# Fitting a helical minibinder to a Malvaceae EF-hand protein

The binder covers a mostly helical surface of an EF-hand domain-containing protein from Malvaceae, where aromatic side chains mix with positively charged ones beside a short loop. It is a 70-residue minibinder that meets this surface with two helices.

Target sequence: MLCFNHSSPKSISSTCRRKTPGPVPITEAQLKATFKSFDVNKDGRLSKEELRNAFASLGAYIPRWRASRGLSLADGNGDGYVSDDELDDLVKYAMKYGYTIG

Starting binder: SLSNMSLEEITERIDRIIDRTVEIIKRLMRENAGNPRAMRLIRRMMRLLTRIADRLAREIERLRRLERAQ

Backbone model:
């Protein structure tokens, strides 16, 4: 069963969900997209609370700690936010924890 | 020694300890998946870790604010 119409993260689960039901390791691109999807006010940066919600959605057991640590590592100018250009550092931190999608 | 460590170095060390603790609890969950009594205890351990980690995050932020005020 091959599904070629799904480059969108949101449609992966709804259109081609006949795959094996087990979780799949998240890619860096998917993880970055996940973080970006929590920028609710669309200002191009993530607050600590948005980071907390993102880590919770990924299944983190301690999302506030993960957000606090991720912010500390990625917030280069110390303004309390992770801007789009700092997001790669946040993604590198989060990749260590083996999050899955599906 | 902790007396010479920056707040960031202390936080990094705490992060590694928390990571190890989470991995231990995850292993216990896997090993005890069929034992409801054990799983209740393990979930309690995770809730305790969560409360401790939350408090540590708040205290580290408080200390970081104090450093900036100096």
């Amino acid at each position: 069963m091959l599904c070629f119409n799904h480059s969108s993260p949101k449609s992966i689960s709804s259109t081609c969900r006949r795959k094996t039901p087990g979780p799949v390791p998240i890619t860096e691109a998917q993880l970055k997209a996940t973080f970006k999807s929590f920028d609710v006010n669309k200002d191009g940066r993530l607050s600590k609370e948005e980071l907390r919600n993102a880590f919770a959605s990924l299944g983190a057991y301690i999302p506030r700690w993960r957000a606090s640590r991720g912010l500390s590592l990625a917030d280069g100018n110390g303004d309390g936010y992770v801007s789009d250009d700092e997001l790669d550092d946040l993604v590198k931190y989060a990749m260590k924890y083996g999050y899955t999608i599906g | 020694s902790l007396s010479n460590m920056s707040l960031e170095e202390i936080t990094e060390r705490i992060d590694r300890i928390i990571d190890r603790t989470v991995e231990i609890i995850k292993r216990l969950m896997r090993e005890n998946a069929g034992n409801p009594r054990a799983m209740r205890l393990i979930r309690r351990m995770m809730r305790l870790l969560t409360r401790i980690a939350d408090r540590l995050a708040r205290e580290i932020e408080r200390l970081r604010r104090l450093e900036r005020a100096q």

The binder's helices flank target W65. Helix 1 also meets target R66, R69 and Y97, helix 2 meets target R64, and both reach the loop residues Y61 and I62.

All structures and outcomes here are model predictions, and none has been tested by experiment. Each variant carries one swap in the binder and is compared with the reference, the best design so far.

## 1. E12→D

Problem: Binder E12, in helix 1, only grazes target R69. Can the E12→D variant out-bind the reference?

Solution: No, it is predicted to fall short. D12 forms a salt bridge with target R69, so the contacts do not explain the loss. Aspartate's poorer fit to helices may contribute.

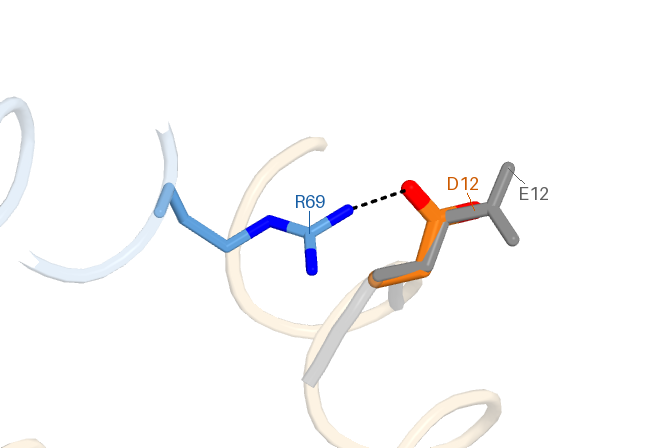
E12→D beside target R69, with the old side chain gray, the new one orange and target residues blue. In every panel, a dashed line is a polar contact in that particular model; the text counts only contacts that most of the models share.

## 2. A53→I

Problem: Binder A53, in helix 2, rests against target I62. Could A53→I weaken the interaction?

Solution: Yes, it is predicted to weaken it greatly. The variant finds no reliable placement on the target. A branched side chain may need more room than this spot offers.

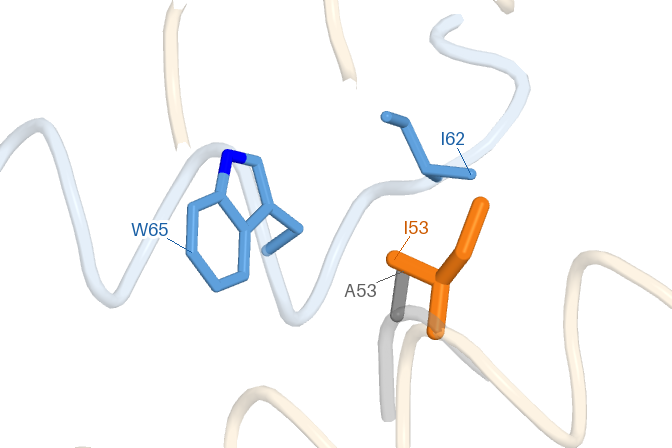
A53→I, laid onto the earlier design's pose, with target I62 and W65.

## 3. A53→W

Problem: A53→W puts an aromatic ring where the binder's alanine meets target I62. Is this variant better described as stronger or weaker than the reference?

Solution: Much weaker, by prediction. W53 still touches target I62 and binder V22 picks up target Y61, but binder I60 leaves target W65. Both larger residues fare badly, suggesting that this position needs to stay small.

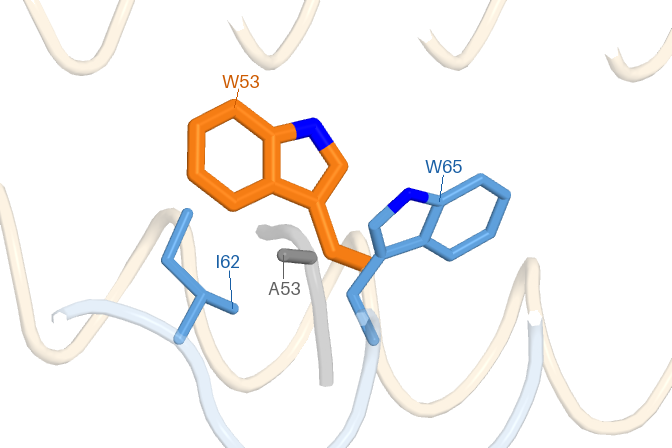
A53→W with target I62 and W65.

## 4. I60→Q

Problem: Binder I60, in helix 2, lies against target W65. Is the I60→Q variant expected to keep, gain or lose binding?

Solution: It is likely to lose binding. Q60 hydrogen-bonds to target S72 but gives up W65. Nonpolar cover for the tryptophan is probably worth more than the new polar contact.

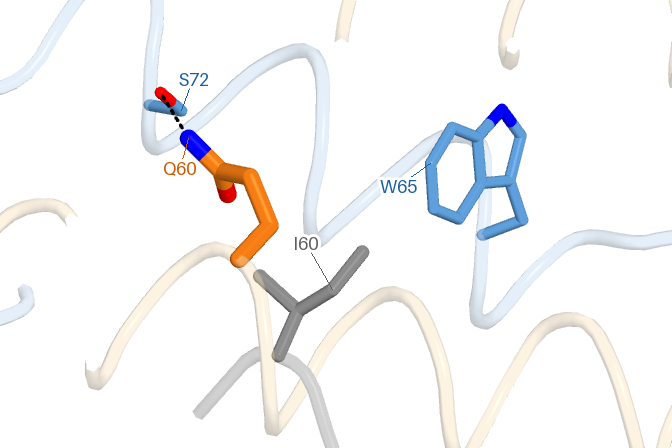
I60→Q with target W65 and S72.

## 5. D15→I

Problem: Binder D15, in helix 1, hydrogen-bonds to target W65, rests against W65 and R69, and forms salt bridges with R66 and R69. Should D15→I go into affinity maturation?

Solution: No; it is predicted to undermine binding severely. No dependable bound arrangement emerges. Isoleucine offers neither charge nor a hydrogen-bond acceptor, which probably leaves those target side chains without a partner.

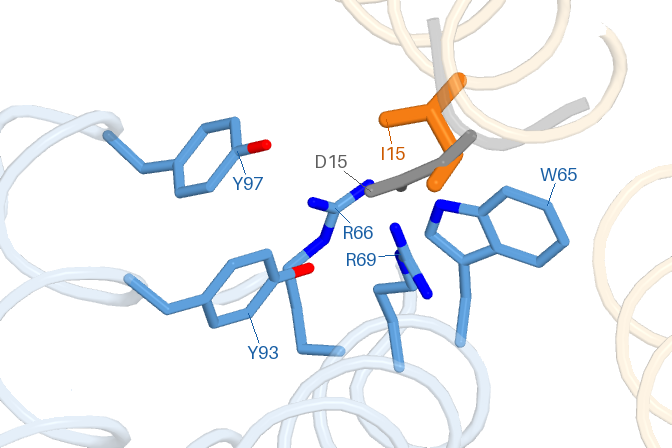
D15→I with target W65, R66, R69, Y93 and Y97.

## 6. D54→N

Problem: Binder D54, in helix 2, leans on target R64. State whether D54→N is favourable or unfavourable for binding.

Solution: Neither; it looks neutral in the model, and the reference stays. N54 keeps the contact with target R64, suggesting that shape matters more than charge here.

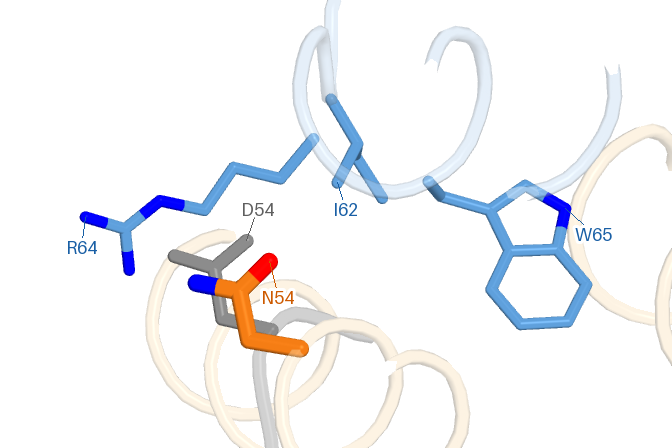
D54→N with target I62, R64 and W65.

## 7. T11→L

Problem: Binder T11, in helix 1, touches target W65 and R69. Can the T11→L variant bind more tightly than the reference?

Solution: No, its predicted binding is weaker. L11 keeps target R69 but loses W65, and binder D19 parts from target Y97. The larger side chain may nudge helix 1 out of position.

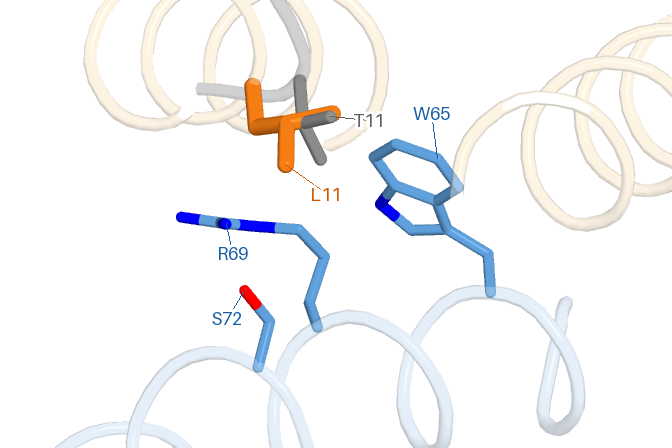
T11→L with target W65, R69 and S72.

## 8. D15→L

Problem: D15→L replaces the binder aspartate that engages target W65, R66 and R69. Could it weaken the interaction?

Solution: Yes, a large loss is expected. Again the model cannot place the binder with confidence. Leucine suits helices better than isoleucine does, so the shared problem is probably the missing carboxylate.

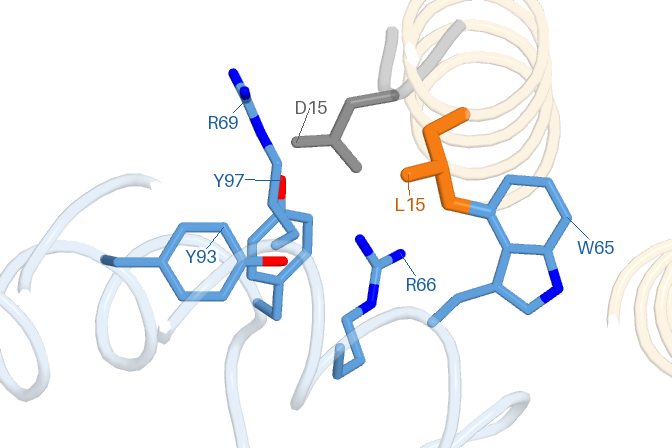
D15→L with target W65, R66, R69, Y93 and Y97.

## 9. A57→E

Problem: Binder A57, in helix 2, sits against target W65. Which better describes the A57→E variant, a stronger binder or a weaker one?

Solution: A much stronger one, by prediction, and it becomes the reference. E57 keeps target W65, adds packing against R64 and S68, hydrogen-bonds to S68 and forms a salt bridge with K48. Glutamate apparently suits both parts of this site: its carbon stem lies along the surface while its charged tip reaches polar partners.

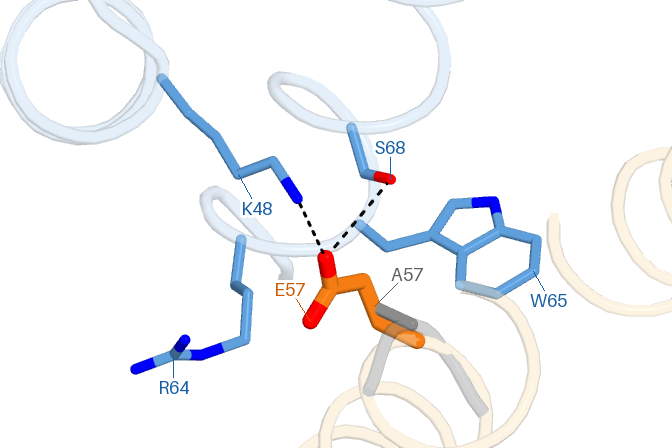
A57→E with target K48, R64, W65 and S68.

## 10. M46→F

Problem: Binder M46, in helix 2, contacts Y61 in the target's loop. Should we expect the M46→F variant to keep, gain or lose binding?

Solution: It is likely to lose binding. F46 still meets target Y61, and the contacts give no clear cause. A rigid ring may adapt to the loop less easily than a flexible chain.

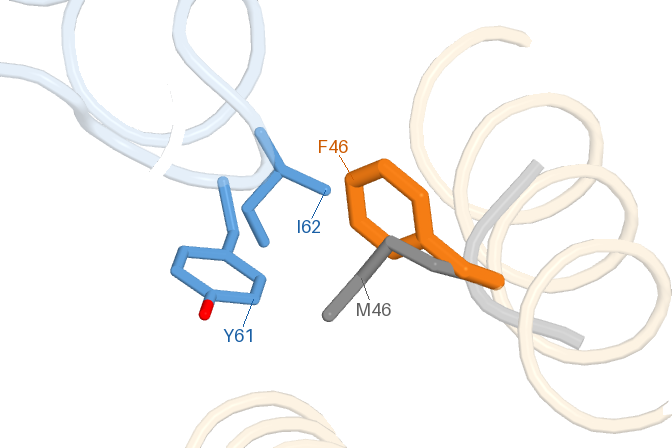
M46→F with target Y61 and I62.

## 11. E8→A

Problem: Binder E8, early in helix 1, forms a salt bridge with target R69. Does E8→A belong in affinity maturation?

Solution: It is optional; predicted binding is about the same, and the swap is not kept. A8 makes no lasting contact with the target. The bridge seems dispensable, perhaps because binder D15 also pairs with target R69.

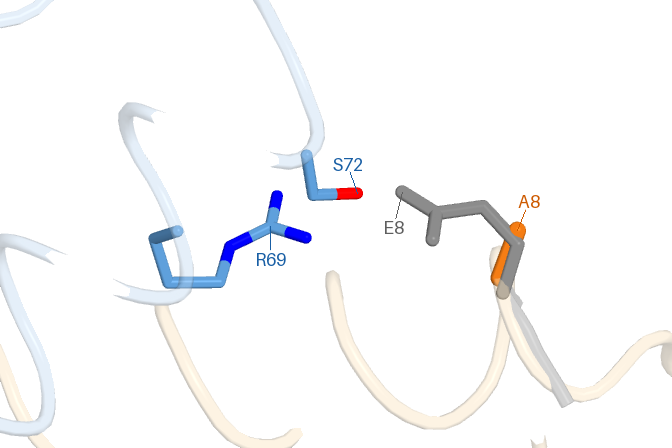
E8→A with target R69 and S72.

## 12. E8→D

Problem: E8→D shortens the binder acid that pairs with target R69. State whether this is favourable or unfavourable.

Solution: Neither; the prediction is neutral, and the reference stays. D8 has no stable partner on the target. As with alanine, losing this outlying bridge appears to cost little.

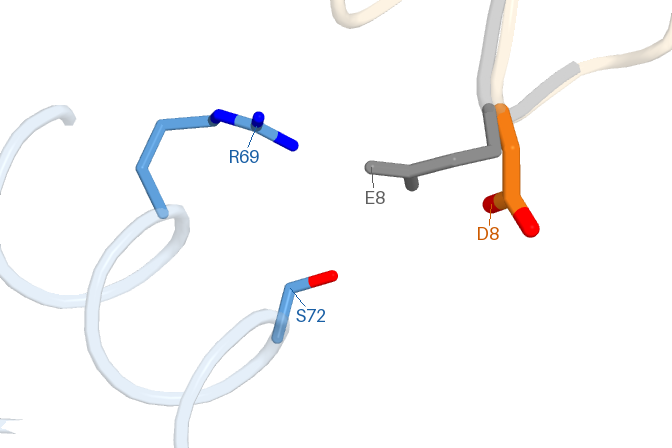
E8→D with target R69 and S72.

## 13. E57→K

Problem: Binder E57 pairs with target K48, hydrogen-bonds to S68 and lies along R64, W65 and S68. Can the E57→K variant out-bind the reference?

Solution: No, it is predicted to fall far short. K57 keeps the packing but loses the hydrogen bond and brings a positive charge close to target K48. Binder D54 also leaves target R64. Glutamate's advantage therefore seems to come from its acidic tip more than its length.

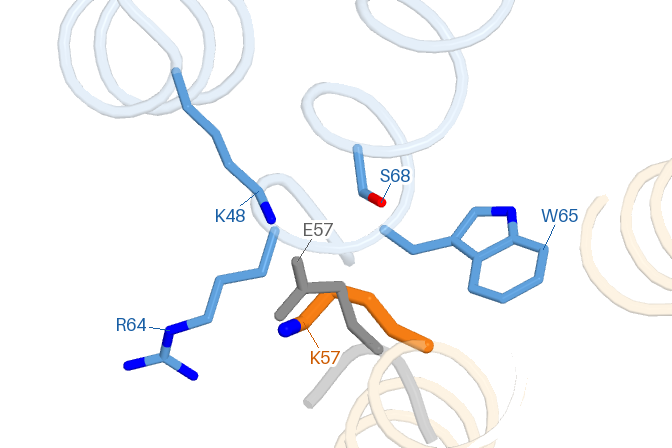
E57→K with target K48, R64, W65 and S68.

## 14. E61→L

Problem: Binder E61, a turn beyond E57 in helix 2, also forms a salt bridge with target K48. Could E61→L weaken the interaction?

Solution: Yes, and the predicted loss is large. L61 merely brushes target K48. Binder D54 and E57 lose target R64, and binder T11 loses target W65. The charge pair may help hold the wider interface in position.

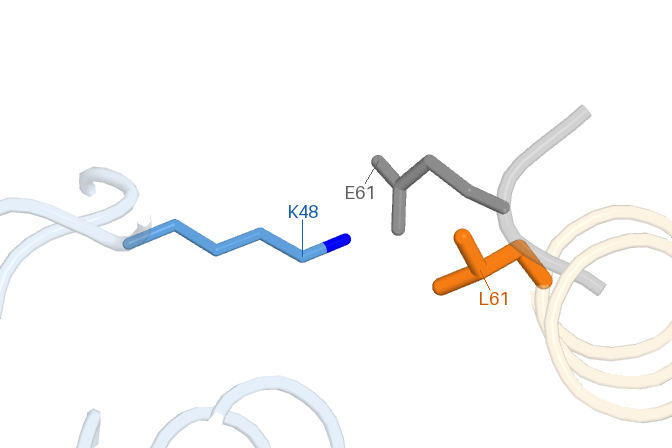
E61→L with target K48.

## 15. V22→I

Problem: Binder V22, in helix 1, only skims target Y61, I62 and R66. Is the V22→I variant stronger or weaker than the reference?

Solution: Neither; it is predicted to bind equivalently and is not carried forward. I22 settles against target Y61 and I62. The extra carbon apparently fits, but closer packing on the loop brings no clear benefit.

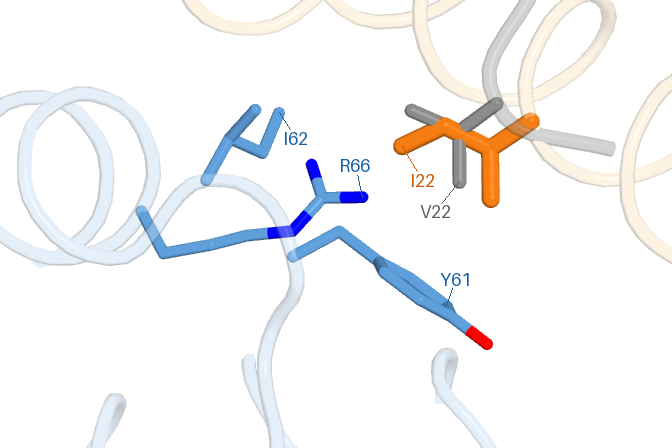
V22→I with target Y61, I62 and R66.

## 16. E61→D

Problem: E61→D shortens the binder side chain that bridges to target K48. Is the variant expected to keep, gain or lose binding?

Solution: It is likely to keep it, and the reference is unchanged. D61 preserves the salt bridge with target K48. Set beside the leucine result, this suggests that charge matters here while length can vary.

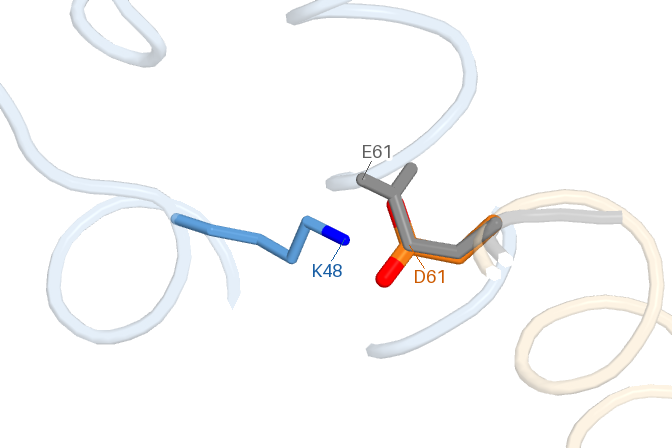
E61→D with target K48.

## 17. D15→E

Problem: In the reference, binder D15 hydrogen-bonds to target W65, bridges to R66 and R69, and rests on R69. Should D15→E go into affinity maturation?

Solution: Yes; it is predicted to boost binding, and the variant becomes the reference. E15 keeps those interactions, adds hydrogen bonds to target Y93 and Y97, and packs against W65 and Y93. The extra methylene probably lets the carboxylate reach the tyrosine hydroxyls without leaving the arginines.

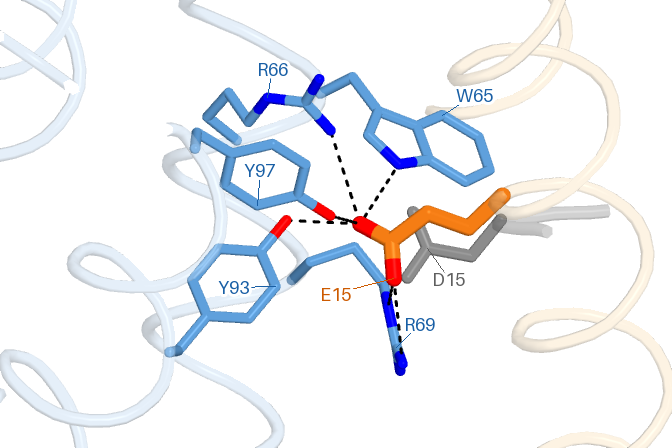
D15→E with target W65, R66, R69, Y93 and Y97.

## 18. E15→F

Problem: Binder E15 bridges to target R66 and R69 and hydrogen-bonds to W65, Y93 and Y97. State whether E15→F is favourable or unfavourable.

Solution: Strongly unfavourable, by prediction. F15 lies against target W65 and R69 but makes none of the polar bonds, and binder T11 loses its hold on the same residues. Despite its aromatic neighbours, this position appears to need an acid.

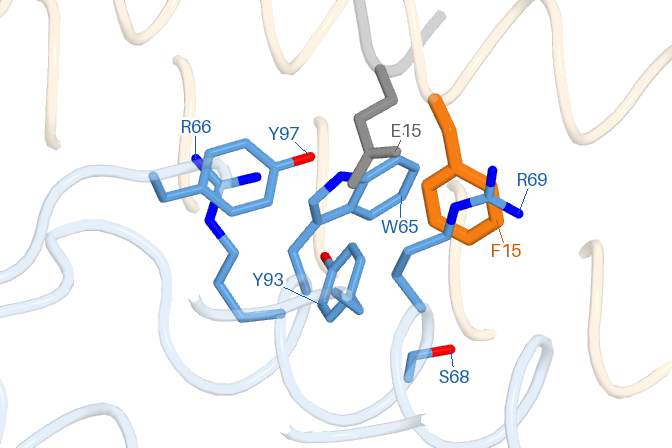
E15→F with target W65, R66, S68, R69, Y93 and Y97.

## 19. M46→E

Problem: M46→E puts a charge where the binder's methionine meets target Y61. Can this variant out-bind the reference?

Solution: No, it ties in the prediction and is not kept. E46 still rests on target Y61. Since glutamate is tolerated and phenylalanine is not, a slender, flexible shape may matter more here than hydrophobicity.

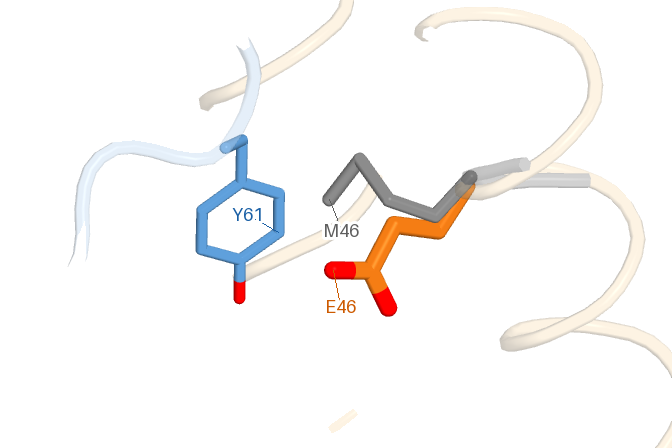
M46→E with target Y61.

## The resulting design

The best design overall carries A57→E/D15→E. It is predicted to bind far better than the starting design, and its interface is modelled with confidence.

Final binder: SLSNMSLEEITERIERIIDRTVEIIKRLMRENAGNPRAMRLIRRMMRLLTRIADRLEREIERLRRLERAQ

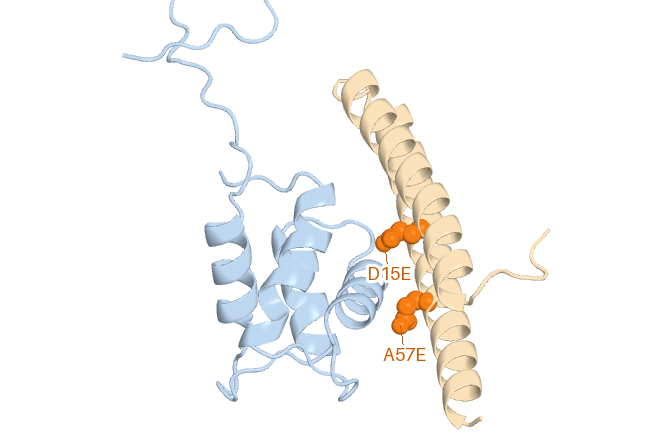
The whole final complex, with the target pale blue, the binder pale orange and the side chains that differ from the start as orange spheres.

## What this target wants

The predictions favor acids at specific binder positions. Glutamate at 15 serves target W65, R66, R69, Y93 and Y97 together. Glutamate at 57 reaches target K48 and S68. Either acid suits position 61, although its bridge to target K48 is not among the final model's steady contacts. Binder D19 also pairs with target R66 and Y97, but no variant tests it.

Between these charged sites, the predictions favor close packing on target W65. Keep binder T11 and I60, which share that job with the untested I14 and I18, and keep alanine at 53 against target I62. Binder positions 8, 22 and 54 tolerate the modest swaps tried, and 46 accepts methionine or glutamate.

The swaps to avoid, on these predictions, are hydrophobic residues at binder 15 or 61, a positive charge at 57, added bulk at 11 or 53, glutamine at 60, phenylalanine at 46 and aspartate at 12. That last swap shows that a new salt bridge alone does not guarantee better predicted binding.